# Fitting a minibinder to ribosomal protein uS8c

How can a binder cover exposed nonpolar side chains while satisfying the charges and backbone groups around them? That is the problem an 87-residue minibinder faces at a loop-rich site on small ribosomal subunit protein uS8c from Ostreococcus tauri. All structures and binding changes here are computed predictions, not measurements.

Target sequence: MVNDTISDMLTRLRNAYLADKEQTSLKATRVVKDIAQVLVQEGFLGPIEQEENGFFTVNLKRGVKQFERVSTPGVRVYANHKQLQPVLNGMGVAVISTSQGIMTDRKARALGIGGEVLCKIW

Starting binder: SPNGGDPATNAKLLEIADRFIAVAAEEASAYMLERLRRSRRLFEAGEISAAQLIEYGEFIYYQYEDDLSPSVRRRMEALLEEMKRAA

Each design is made from the parent, the best design so far, and its substitutions carry forward only if it becomes the new parent. Residues belong to the binder unless marked as the target's.

## Arg38 to Glu, Gln63 to Tyr

Q: Arg38 touches target Met91 and hydrogen-bonds to target Asn89's backbone. Gln63 bonds to the target backbone at Gly43 and Lys61. Is this design better, worse or equivalent?

A: Far worse, by prediction, with no reliable placement on the target. Lost backbone bonds may contribute, but the two substitutions cannot be separated.

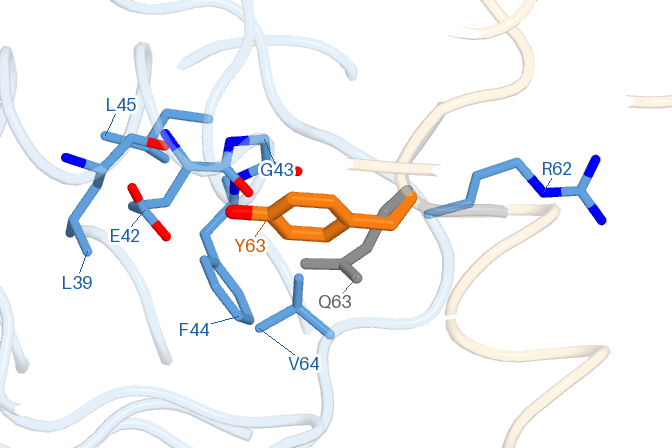
Gln63 to Tyr on the parent's pose, with the old side chain gray, the new one orange, and target residues including Gly43 and Phe44 blue. The close-ups each come from a single predicted structure, whose polar contacts are dashed; a bond that most other predictions lack is treated as absent in the text.

## Tyr56 to Arg, Phe59 to Ala, Asp67 to Glu

Q: Tyr56 covers target Leu88, Asn89 and Met91; Phe59 meets target Phe44, Gly63, Met91 and Trp122; Asp67 pairs with target Lys61. Do these substitutions reduce binding?

A: Yes, predicted binding falls sharply, and the bound arrangement is uncertain. Removing two aromatic rings probably strips away too much nonpolar packing.

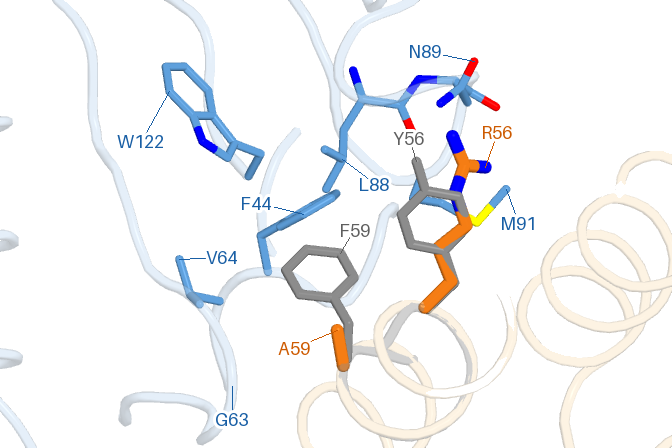
Phe59 to Ala and Tyr56 to Arg on the parent's pose, with target Phe44, Leu88 and Met91.

## Leu42 to Ala, Glu55 to Ile

Q: Leu42 grazes target Asn89, and Glu55 forms a salt bridge with target Lys65. Is this design a stronger binder?

A: No, it is predicted to be weaker, and its contacts are unresolved. Isoleucine cannot keep the salt bridge, which is one possible cause.

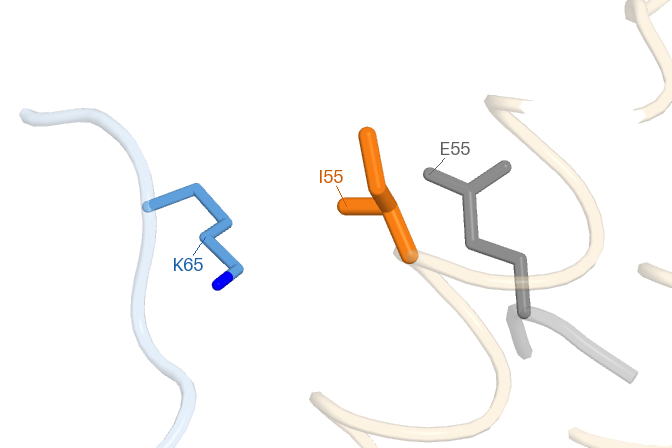
Glu55 to Ile beside target Lys65.

## Leu42 to Gln, Phe59 to Met

Q: Leu42 lies at the edge of target Asn89, while Phe59 rests against target Phe44, Met91 and Trp122. Is changing both an improvement or a regression?

A: A predicted regression, without a dependable model of the complex. Either a more polar position 42 or the missing ring could be responsible.

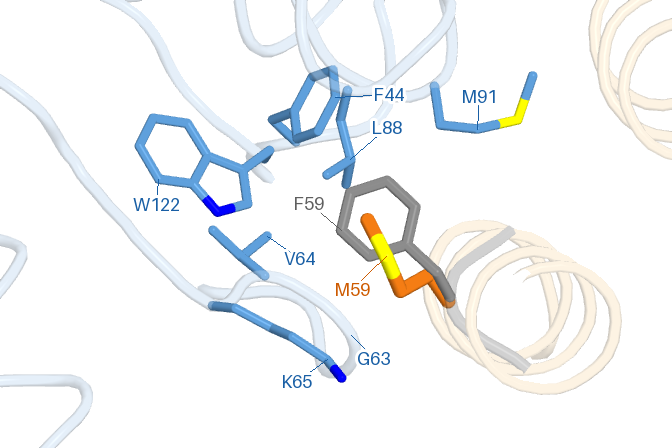
Phe59 to Met among target Phe44, Leu88, Met91 and Trp122.

## Phe59 to Met, Tyr64 to Phe

Q: Phe59 occupies that same nonpolar patch. Tyr64, also on helix 3, touches target Gly43 and hydrogen-bonds to target Glu42's backbone. Are these substitutions worth making?

A: Probably, yes. A gain is predicted, and this becomes the parent. Met59 meets target Lys65 and Leu88, while Phe64 keeps its target Gly43 contact but loses the hydrogen bond. Since Met59 also appears in the previous design, its accompanying substitution seems to matter.

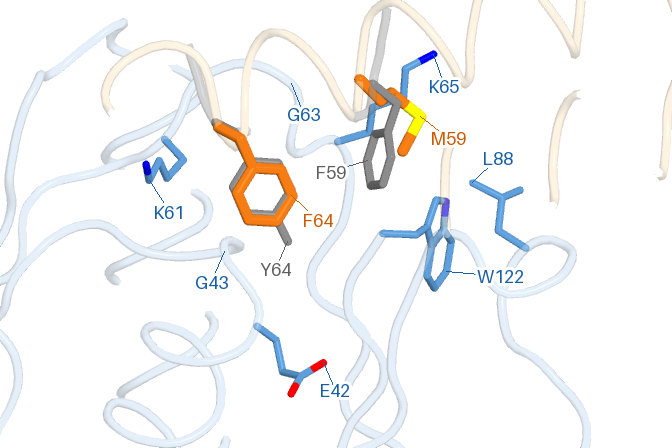
Phe59 to Met and Tyr64 to Phe near target Gly43, Lys65 and Leu88.

## Tyr56 to Phe, Gln63 to Arg

Q: Tyr56 hydrogen-bonds to target Asn89, and Gln63 leans against target Phe44. Does replacing them reduce binding?

A: Yes, modelled binding drops. Phe56 keeps contact with target Leu88 and Met91 but loses target Asn89. That loss may outweigh Arg63's new bond to target Met91's backbone.

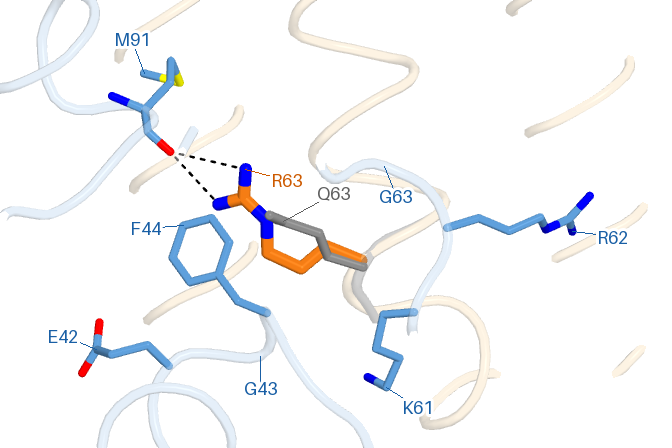
Gln63 to Arg near target Gly43, Phe44 and Met91.

## Arg38 to Val, Phe64 to Tyr

Q: Arg38 reaches target Asn89's backbone and target Met91, while Phe64 covers target Gly43. Does this design bind more strongly?

A: No, weaker binding is expected. Val38 touches only target Met91, and Tyr64 regains its bond to target Glu42's backbone. Valine may be too short, or the restored hydroxyl may be costly to take out of water.

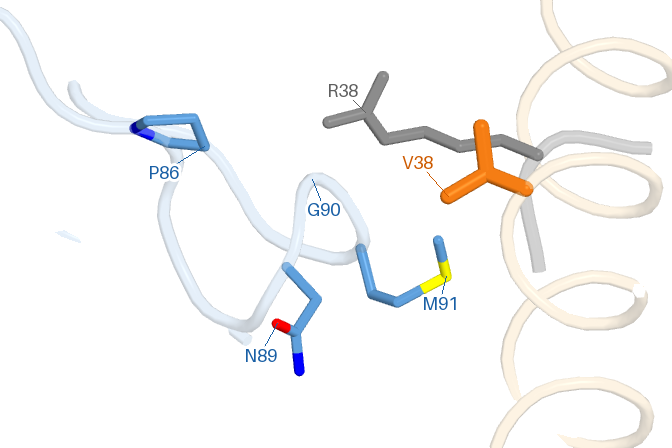
Arg38 to Val beside target Asn89, Gly90 and Met91.

## Ala22 to Arg, Tyr56 to Phe

Q: Ala22, on helix 1, makes no lasting target contact, whereas Tyr56 both touches and hydrogen-bonds to target Asn89. Is this an improvement or a regression?

A: A computed regression. Arg22 finds no steady partner, and Phe56 again loses target Asn89. With position 22 outside the interface, the missing tyrosine hydroxyl is the likelier cause.

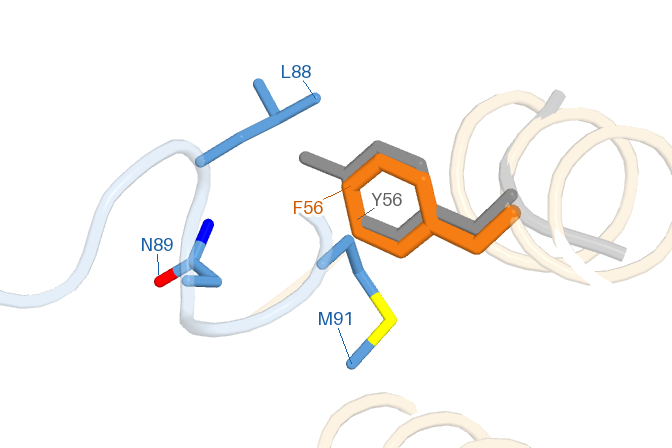
Tyr56 to Phe beside target Leu88, Asn89 and Met91.

## Arg35 to Val, Arg38 to Asn

Q: From helix 2, Arg35 and Arg38 hydrogen-bond to the target backbone at Met91 and Asn89, respectively. Is replacing both worthwhile?

A: Probably not; binding is predicted to fall steeply, and no trustworthy complex emerges. The shorter side chains may fail to reach the loop, and both favor helices less than arginine does.

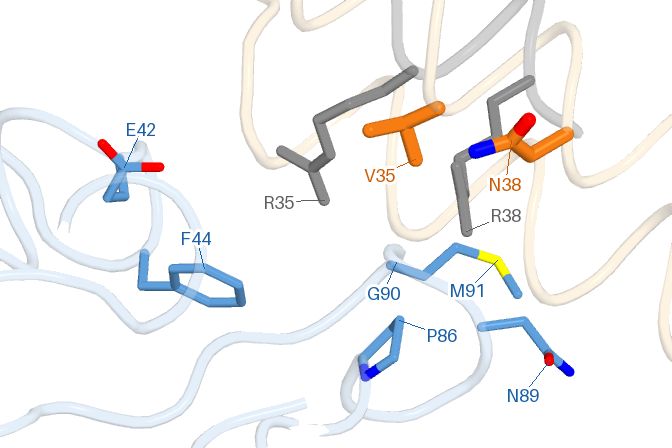
Arg35 to Val and Arg38 to Asn near target Glu42, Asn89 and Met91.

## Gln52 to Arg, Glu65 to Asp

Q: Gln52 brushes target Asn89, and Glu65 forms a salt bridge with target Arg62. Is this binder better, worse or equivalent?

A: Worse, as modelled. Arg52 has no stable contact, and Asp65 pairs with target Lys61 instead. Glutamate's extra carbon may provide the reach needed for target Arg62.

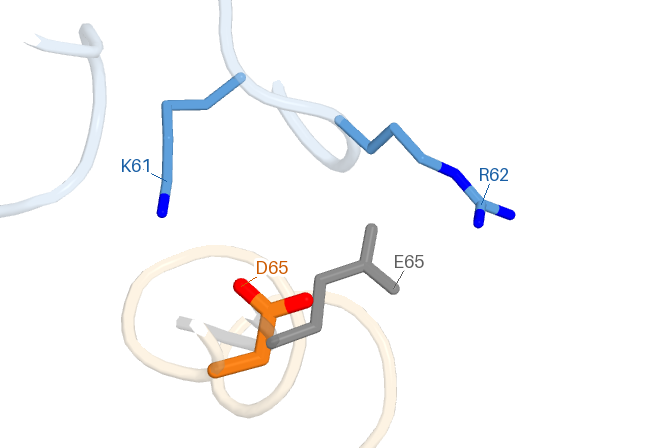
Glu65 to Asp beside target Lys61 and Arg62.

## Tyr56 to Asp, Tyr62 to Leu, Gln63 to Arg

Q: Tyr56 spans target Leu88, Asn89 and Met91; Tyr62 rests on target Arg62; Gln63 meets target Phe44. Do these substitutions weaken binding?

A: Yes, a large loss is predicted, leaving the binder's position in doubt. Putting a short, charged aspartate against nonpolar side chains is a plausible cause, though all three could contribute.

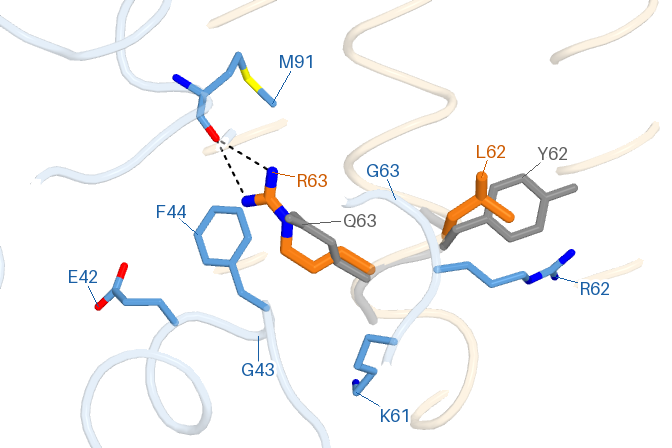
Gln63 to Arg and Tyr62 to Leu near target Phe44, Arg62 and Gly63.

## Tyr62 to Leu, Asp67 to Glu

Q: Tyr62 lies along target Arg62, while Asp67 has no steady partner in this parent. Is the resulting binder stronger?

A: Yes, it is predicted to be stronger and becomes the parent. Leu62 touches target Arg62 and Gly63, and Glu67 forms a salt bridge with target Lys61. Elsewhere, Glu34 pairs with target Arg106 and Arg35 with target Glu42. Leucine's fit and the longer acid's reach may both help.

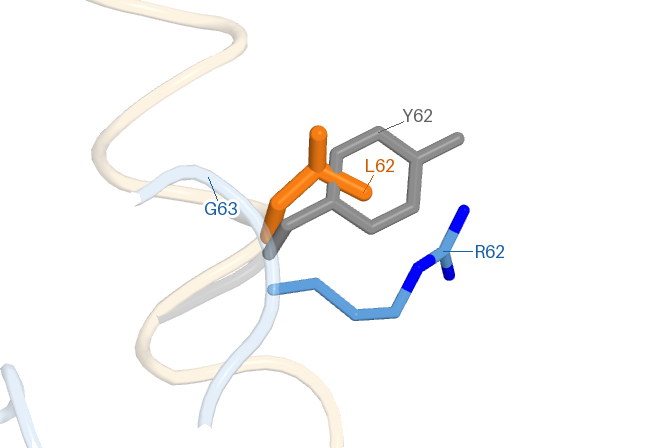
Tyr62 to Leu beside target Arg62 and Gly63.

## Tyr31 to Trp, Arg38 to Phe, Leu62 to Val

Q: Tyr31 contacts target Gln41 and Glu42; Arg38 now lines target Asn89, Gly90 and Met91; Leu62 covers target Arg62 and Gly63. Does this design improve on the parent or regress?

A: It regresses greatly in the prediction. Trp31 meets target Glu42 and Arg106, Phe38 retains only target Met91, and Val62 only target Arg62. Arg35 also loses its bonds to target Glu42. Bulky rings may disturb helix 2's fit, while valine covers less surface.

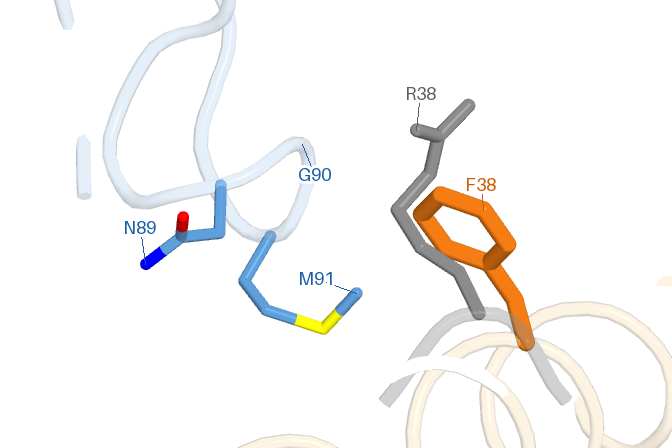
Arg38 to Phe beside target Asn89, Gly90 and Met91.

## Arg38 to Pro, Gln52 to His, Asp66 to Gln

Q: Arg38 follows the target loop from Asn89 to Met91, Gln52 skims target Asn89, and Asp66 pairs with target Lys61. Is this combination worth trying?

A: Probably not; much weaker binding is expected, with no convincing bound structure. Proline likely disrupts helix 2, and neutral Gln66 cannot form the salt bridge.

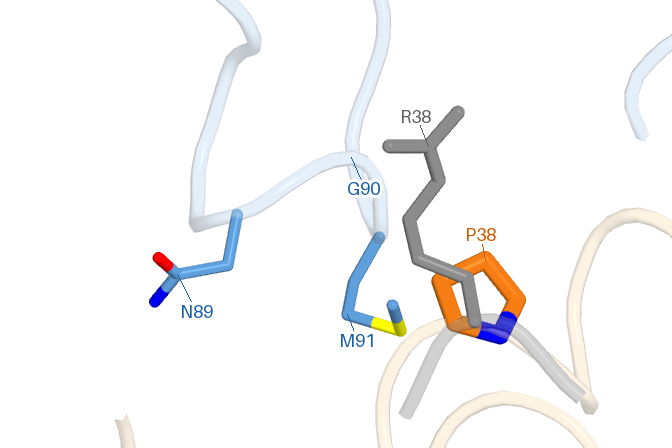
Arg38 to Pro on the parent's pose, with target Asn89, Gly90 and Met91.

## Met59 to Asn, Phe64 to His

Q: Met59 sits against target Leu88, and Phe64 against target Gly43. Is this design better, worse or equivalent?

A: Far worse, by computation. Asn59 shifts to target Gly63, and His64 scarcely reaches target Glu42. Tyr56 loses its bond to target Asn89, and Arg35 its bonds to target Glu42. More polar side chains appear to be poor replacements for this nonpolar pair.

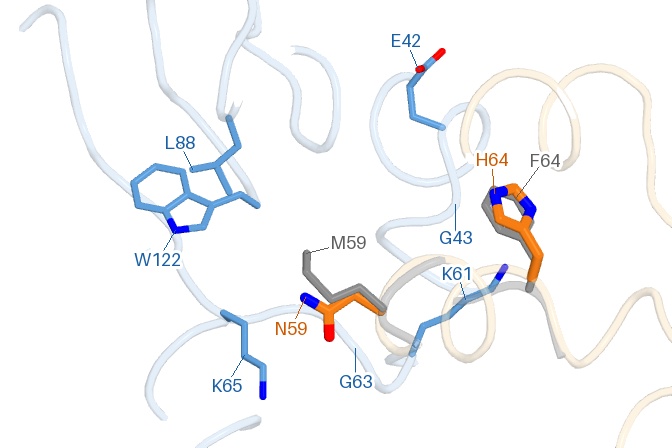
Met59 to Asn and Phe64 to His near target Glu42, Gly43, Gly63 and Leu88.

## Leu42 to Lys, Glu67 to Asp

Q: Leu42 now nestles against target Asn89, and Glu67 pairs with target Lys61. Does substituting them reduce binding?

A: Yes, predicted binding drops greatly. Lys42 only grazes target Asn89, and Asp67 loses its partner. The salt bridges to target Arg106 and Glu42 also disappear. The shorter acid probably falls short, while lysine may fit the loop less well than leucine.

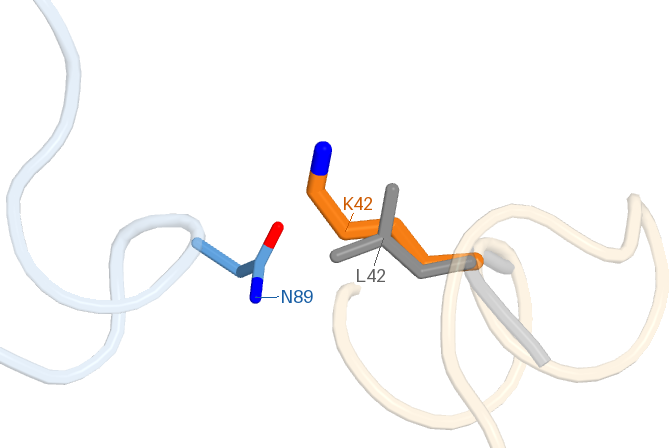
Leu42 to Lys beside target Asn89.

## Tyr31 to Gln, Arg38 to Leu, Phe64 to Val

Q: Tyr31 touches target Gln41 and Glu42, Arg38 runs along target Asn89 through Met91, and Phe64 meets target Gly43. Is this a stronger binder?

A: Yes, it is modelled as stronger and becomes the parent. Gln31 hydrogen-bonds to target Gln41's backbone, Leu38 covers target Gly90 and Met91, and Val64 has no persistent contact. Leucine may combine good packing with helix stability, but no substitution is tested alone, and the contacts do not explain valine's role.

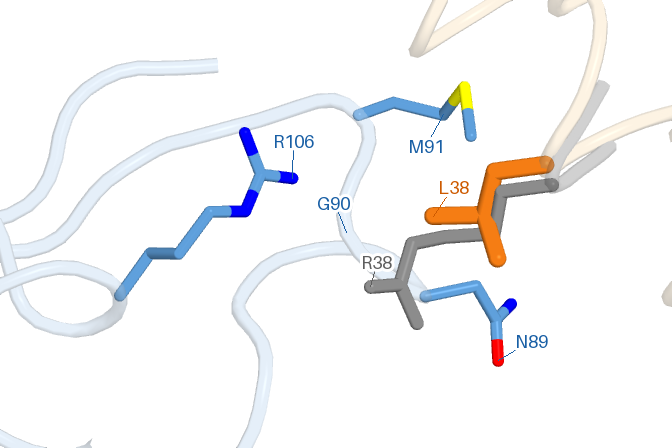
Arg38 to Leu near target Asn89, Gly90, Met91 and Arg106.

## What this target wants from a binder

This last design is the best overall, with far better predicted binding than the start. Its net substitutions are Tyr31 to Gln, Arg38 to Leu, Phe59 to Met, Tyr62 to Leu, Tyr64 to Val and Asp67 to Glu.

Final binder: SPNGGDPATNAKLLEIADRFIAVAAEEASAQMLERLRLSRRLFEAGEISAAQLIEYGEMIYLQVEDELSPSVRRRMEALLEEMKRAA

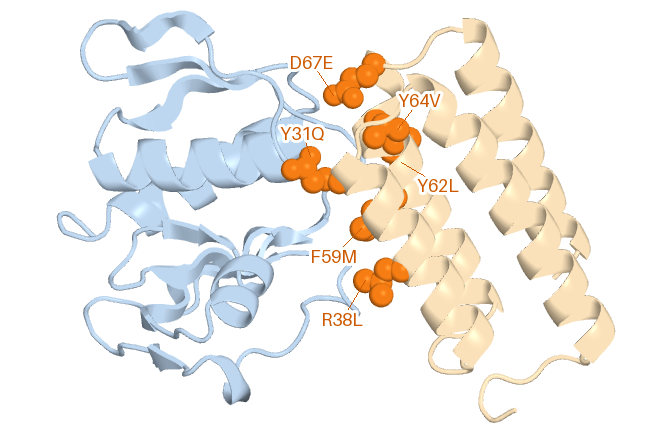
The whole final complex, with the target pale blue, the binder pale orange, and side chains that differ from the start as orange spheres.

The predictions favor nonpolar packing from helices 2 and 3 around the target loop from Leu88 to Met91. Leu38, Leu42 and Met59 supply it, along with Tyr56, whose hydroxyl appears valuable for bonding to target Asn89. Nearby, Leu62 covers target Arg62 and Gly63.

Around that core, they favor polar side chains with enough reach. Gln31 and Gln63 bond to the target backbone, Arg35 pairs with target Glu42, Glu65 with target Arg62, and Asp66 and Glu67 with target Lys61. Position 64 seems to suit a nonpolar residue but needs no ring.

Because the substitutions come in groups, the cautions for single positions are inferences. The predictions argue against replacing Tyr56, shortening the glutamates at 65 and 67, putting small or polar residues at 42 or 59, and placing proline or a bulky ring at 38.